# Side-chain swaps in an antibody Fv against HPr

The target was the phosphocarrier protein HPr from Mycoplasmatota.

Target sequence: MKDLTVTIIDPIGLHARPASFVASEASKYKSEILLTHNKIGRSGNLKSIMNILTLGIKKNDSITIKFNGEDESEALEGVKKSLIDNNIIEG

Starting Fv: VH: QVQLVQSGAEVKKPGASVKVSCKASGYTSTDYLMHWVRQAPGQGLEWMGRIFVDIGMTKYAPRLQDRVTMTRDTSTSTVYMELSSLRSEDTAVYYCARIFFYEKDYWGQGTTVTVSS VL: DVVMTQSPLSLPVTLGQPASISCKSSQSLETPLEPAFVNWFQQRPGQSPRRLIYEVSYRDSGVPDRFSGSGSGTDFTLKISRVEAEDVGVYYCMQFNEDSSTFGQGTRLEIK

This is the structural model for those sequences.
Amino acid sequence: MKDLTVTIIDPIGLHARPASFVASEASKYKSEILLTHNKIGRSGNLKSIMNILTLGIKKNDSITIKFNGEDESEALEGVKKSLIDNNIIEG
Amino acid sequence: QVQLVQSGAEVKKPGASVKVSCKASGYTSTDYLMHWVRQAPGQGLEWMGRIFVDIGMTKYAPRLQDRVTMTRDTSTSTVYMELSSLRSEDTAVYYCARIFFYEKDYWGQGTTVTVSS
Amino acid sequence: DVVMTQSPLSLPVTLGQPASISCKSSQSLETPLEPAFVNWFQQRPGQSPRRLIYEVSYRDSGVPDRFSGSGSGTDFTLKISRVEAEDVGVYYCMQFNEDSSTFGQGTRLEIK
């Protein structure tokens, strides 16, 4: 199991457009990928746009993403790159 | 204040198409998704589909996916639902609705579509 | 596609008495990573629907506390602790997932 804790810089948060990019990237991997909204303690499947949107993640919120599976290292690197490339977090 | 205003009632013949509009105001429509729900006379609610307004991505009810198209115009904060090859069983009130998880839901006033010969 | 089956379809209730509406899904609505996403809607005569409950058990703002939701897996329930005259209408459960949403058939609540 690996994890990544980051702060959201997108002005609107993890809304439909950035959620679609991150969910698409996460879906490339076999690992289970769990997203937690740290302030409220709710979690959801990072592979699901609908699940991401239920969390209500805004600018400046802290999130933790946990990766568990055979390809967990590759999944972490791919998702992190997607978050940076789409300006969701700082590089 | 959030408001969803739909286009007016329509009378159509079998085989025609109908396109219903839903104009959103009082919020940033690109932050949300929009549902379309219909209700035939004396019947229950039937989910038709949804659209993510920002990216235009749609999901449709399997029974309708060959005949329904949902689109949006982000410059006017308007979403559209078009249903083709109309039949008498498509006679219904058609609602747009912002149903967005933990936020209050909002419904349009409904658009009556009547399909008759 | 997920089927939501409500019971009863017709529910006559005496004023001030409790009411209970069941909704069953054709498959489990929760996974180890995802909670069940079940909403409950009320449609009063001649009106557009409004949501009462989201995510199984959370009451929307402005909904009286006599309404409550519960359930897990495939079985979900809406309860009204004491029915009032304004509660007359049709109640729908609705599930959603990544691919679709599905309403139950509706339960007509009437005062007898």

All structures and binding effects here were computed rather than measured, so they may be mistaken.

## The heavy chain's CDR-H2 loop

The first candidate carried H:I55->L (H: and L: mark the heavy and light chains, each numbered sequentially, and target residues have no prefix). The isoleucine had rested against R17. Predicted binding was essentially unchanged, and the starting design stayed. Leucine reached both A16 and R17, and H:D31 gained a hydrogen bond to the A16 backbone. However, H:D54 lost its backbone hydrogen bond to R17 and H:R50 left M50, so the changes may have cancelled out.

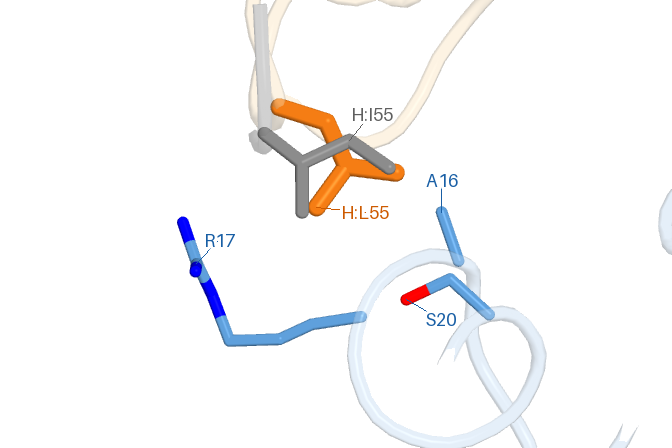
H:I55->L near A16, R17 and S20, with the old side chain in gray, the new one in orange and target residues in blue. Only one of the repeated predictions is pictured each time, with dashes for its possible hydrogen bonds; the description keeps to bonds found in a majority of the models.

Next, H:R50->M replaced an arginine that lay against the target's M50. This candidate was a poorer predicted binder and was dropped. The new methionine still touched M50, but L:F37 lost contact with N51. Arginine may have helped position its neighbors, a role that a more hydrophobic residue need not fill.

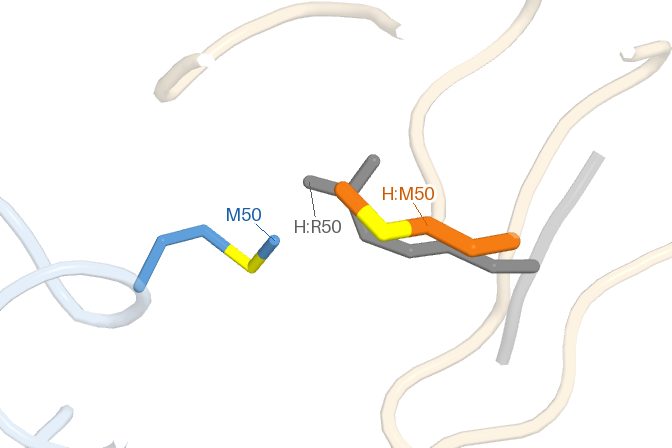
H:R50->M beside the target's M50.

## The light chain along N45 to N51

In CDR-L3, L:E98->Y replaced a glutamate that sat against S48 and hydrogen-bonded to it and to the backbone of I49 and M50. The swap was expected to hurt greatly and was discarded. The complex could not be modelled reliably, leaving no new contacts to interpret. S48 leads into a helix, and the exposed backbone NH groups at the start of a helix suit a carboxylate. A bulky, neutral tyrosine probably could not take over that role.

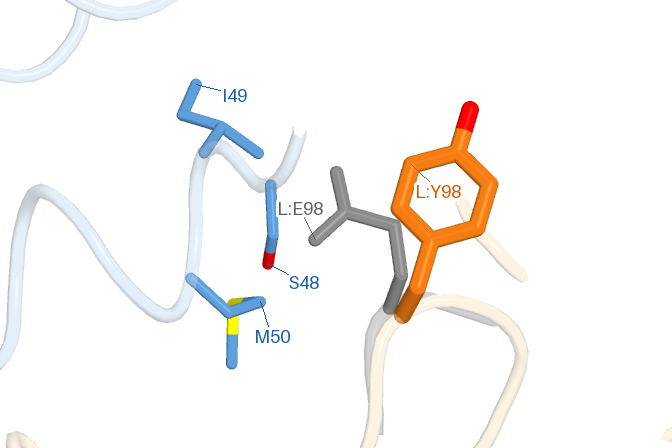
L:E98->Y with S48, I49 and M50.

In CDR-L1, L:E34->G removed a side chain that touched and hydrogen-bonded to both N45 and N51. The prediction hardly moved, so glutamate stayed. Glycine only grazed N51, while L:L33 lost contact with E32 and L:F37 with N51. The contacts alone did not explain this tolerance, though the glutamate's bonds may have barely repaid the cost of immobilizing it and stripping away its water.

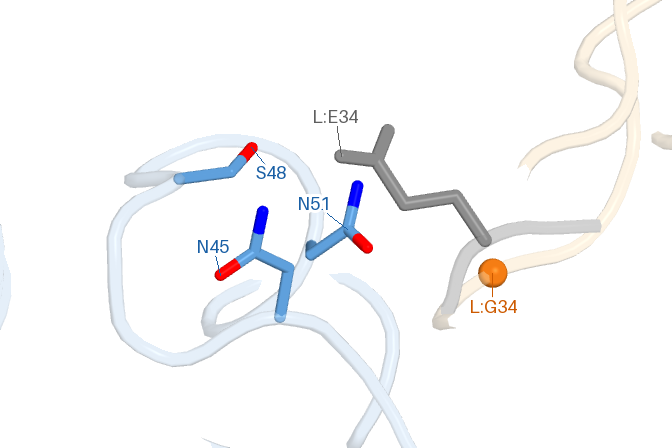
L:E34->G with N45, S48 and N51.

L:E98->D shortened the acid that bonded to S48 and the backbone of I49 and M50. The result was a better predicted binder, which became the best design so far. Aspartate preserved those hydrogen bonds and also pressed against M50. With one less methylene, it probably held the same charge in place with less flexibility and a closer fit.

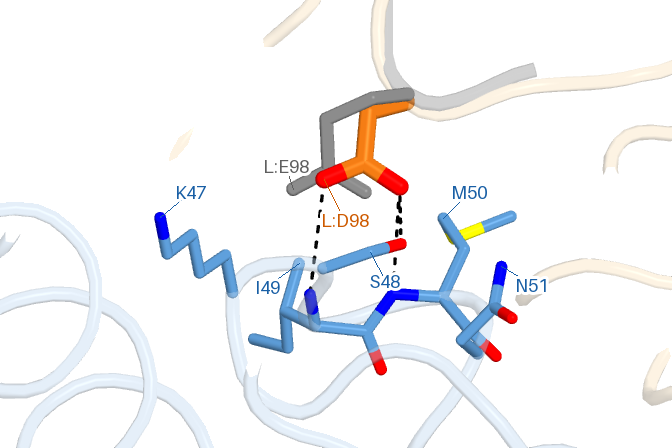
L:E98->D with the target stretch from K47 to N51.

On that new background, L:F96->M replaced an aromatic ring that leaned on M50. This swap was expected to hurt and was not kept. Methionine also touched M50, so the contacts gave no clear reason. One possibility was that its flexible chain cost more to hold still.

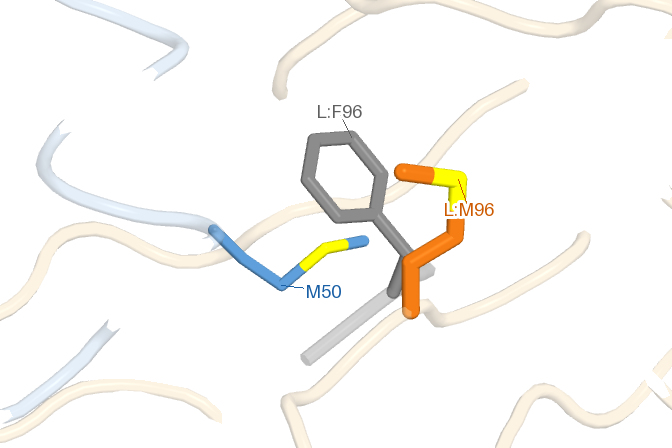
L:F96->M beside M50.

L:D98->L put a hydrocarbon of similar shape in place of the aspartate bonded to S48 and the neighboring backbone. The candidate was a far poorer predicted binder, and aspartate remained. No dependable placement on the target emerged. Since leucine's side chain cannot accept hydrogen bonds, the result suggested that shape alone was not enough here.

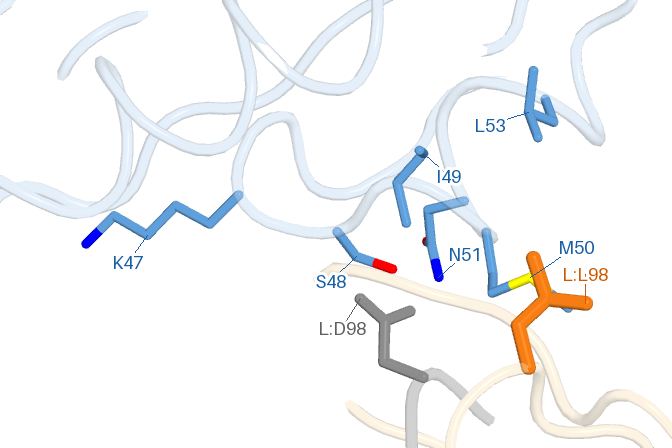
L:D98->L laid onto the earlier design's pose, with K47, S48, I49, M50, N51 and L53.

## The polar contacts around R17 and N51

Back in CDR-H2, H:D54->E lengthened an acid that lay against R17, forming a salt bridge and a backbone hydrogen bond with it. The swap was expected to help, and it joined L:E98->D in the best design so far. Glutamate hydrogen-bonded to H15 and rested on A16 and R17, while H:D31 gained a bond to the A16 backbone. The earlier bonds to R17 were absent from this model, so the gain plausibly came from reaching H15 and A16.

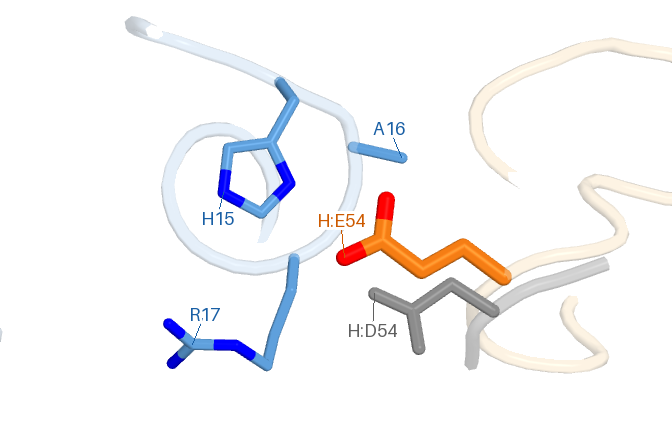
H:D54->E with the target's H15, A16 and R17.

L:E34->S came next. By then, the glutamate touched N45 and N51 but hydrogen-bonded only to N45. Serine gave a better predicted binder and was carried forward with the two earlier swaps. Its single contact was a hydrogen bond to N51. Read alongside the neutral glycine result, this suggested that a small side chain avoided the costs of a long, charged one, while a hydroxyl supplied a bond that glycine lacked.

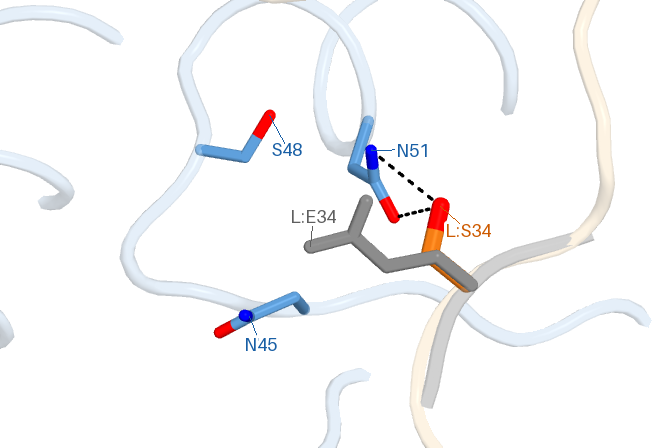
L:E34->S with N45, S48 and N51.

## The light chain against the I49 to T54 helix

L:D98->A trimmed away the carboxylate of a residue that now touched S48 and M50 and bonded to S48 and the I49 backbone. It was expected to hurt severely and was rejected. Alanine made no lasting contact with the target. Elsewhere, H:R50 left M50, L:F37 left N51, and L:Y58 lost a hydrogen bond to R42. Losses across both chains suggested that the aspartate helped seat the whole Fv.

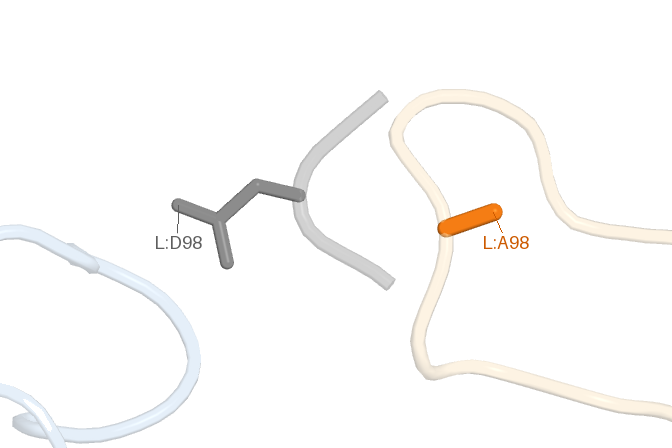
L:D98->A, with the earlier binder laid onto the candidate's pose.

In CDR-L1, L:F37->L exchanged a ring lying against N51 and T54 for a smaller, branched side chain. The candidate was a comparable predicted binder, and phenylalanine stayed. Leucine retained T54 but lost N51, which implied that neither the ring nor its contact with N51 was essential.

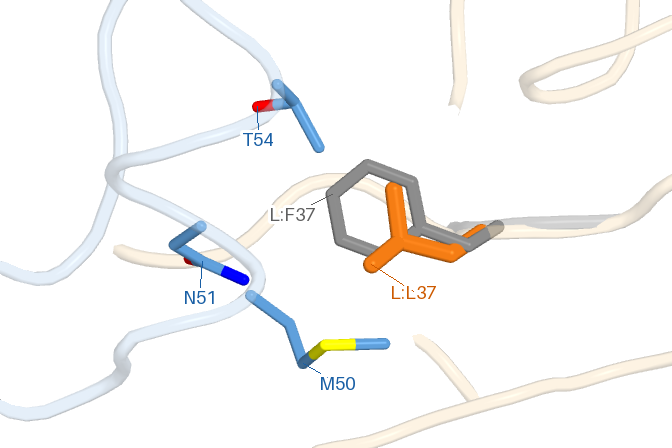
L:F37->L with M50, N51 and T54.

L:D98->K reversed the charge facing S48, M50 and the I49 backbone. This made a poorer predicted binder, which was set aside. Lysine found no stable partner, and contacts disappeared between H:R50 and M50, H:Y102 and G56, and L:F37 and N51. A positive hydrogen-bond donor was probably ill suited to backbone NH groups. The contacts did not explain why the penalty was milder than for alanine.

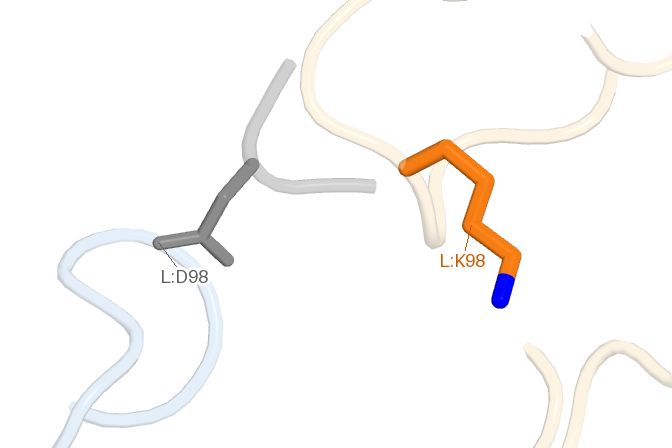
L:D98->K, with the earlier binder superimposed on the candidate's pose.

L:F96->V placed a short, branched residue where the ring had met M50. It was expected neither to help nor to hurt appreciably, and was not adopted. Valine only brushed M50, yet fared better than methionine had. Close contact with M50 therefore seemed dispensable here, and methionine's penalty more likely reflected its shape or flexibility than the loss of the ring.

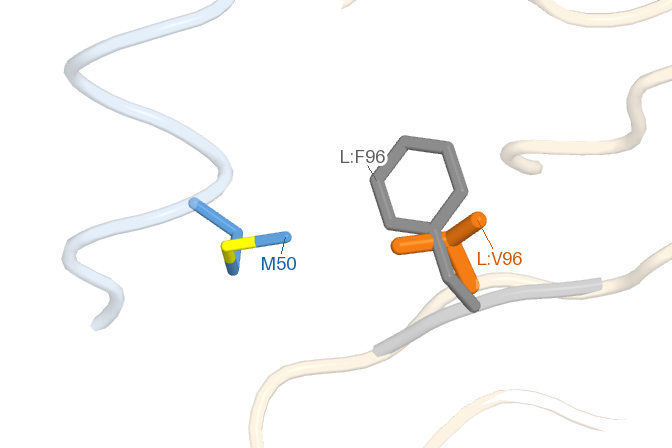
L:F96->V beside M50.

## The surfaces at H15 and T54

H:E54->Y replaced a glutamate that, as modelled in the best design so far, hydrogen-bonded to H15 and the A16 backbone and lay against A16 and R17. It also made a salt bridge and a backbone hydrogen bond with R17. The swap was expected to hurt, so glutamate was retained. Tyrosine merely rested on R17, and that contact apparently could not make up for the lost charge pairing and hydrogen bonds.

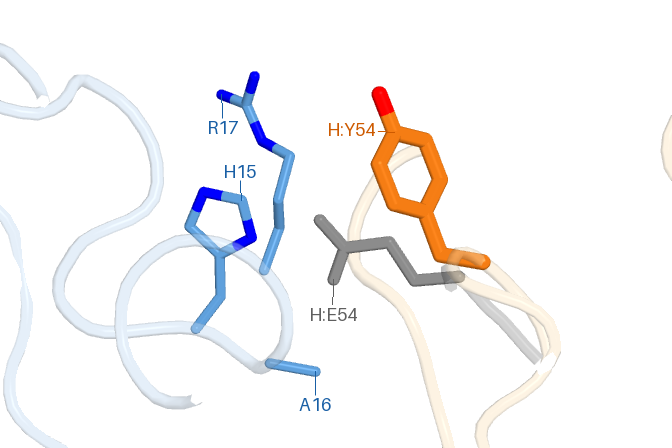
H:E54->Y with the target's H15, A16 and R17.

L:F37->Y added a hydroxyl to the ring touching N51 and T54. Predicted binding stayed about level, and the swap was not carried forward. Tyrosine kept both contacts and hydrogen-bonded to T54, which L:F96 now also touched. Meanwhile, H:F100 lost contact with L53 and L:Y58 lost its bond to R42, possibly offsetting the gains.

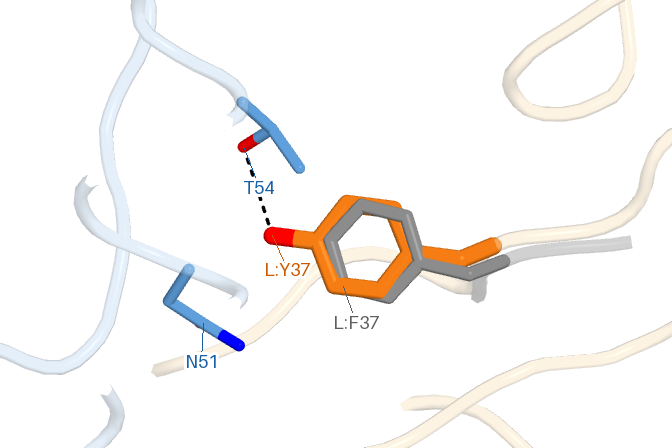
L:F37->Y with N51 and T54.

## The whole interface

The best design overall combined L:E98->D, H:D54->E and L:E34->S. It was a far better predicted binder than the starting Fv, and its interface was modelled with confidence.

Final Fv: VH: QVQLVQSGAEVKKPGASVKVSCKASGYTSTDYLMHWVRQAPGQGLEWMGRIFVEIGMTKYAPRLQDRVTMTRDTSTSTVYMELSSLRSEDTAVYYCARIFFYEKDYWGQGTTVTVSS VL: DVVMTQSPLSLPVTLGQPASISCKSSQSLETPLSPAFVNWFQQRPGQSPRRLIYEVSYRDSGVPDRFSGSGSGTDFTLKISRVEAEDVGVYYCMQFNDDSSTFGQGTRLEIK

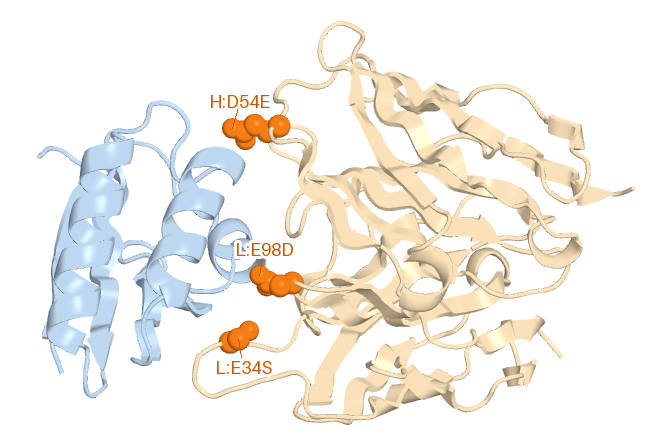
The final complex, with the target in pale blue, the binder in pale orange and the side chains that differ from the start as orange spheres.

Above all, the predictions favored an acid at L:98, facing S48 and the start of the adjoining helix. Aspartate was preferred to glutamate, while tyrosine, leucine, alanine and lysine were all expected to hurt. At H:54 they favored a longer acid, with glutamate spanning H15, A16 and R17. At L:34 they favored a small polar residue able to bond to N51.

Between these polar sites, H:L33, H:F52, H:F100, H:F101 and H:Y102 covered the largely hydrophobic surface of I49, M50, L53 and T54, although no swap tested them. There was more latitude at L:37, which tolerated leucine and tyrosine, and at L:96, which tolerated valine. The predictions argued against methionine at H:50 or L:96, and against trading either key acid for a residue without a carboxylate.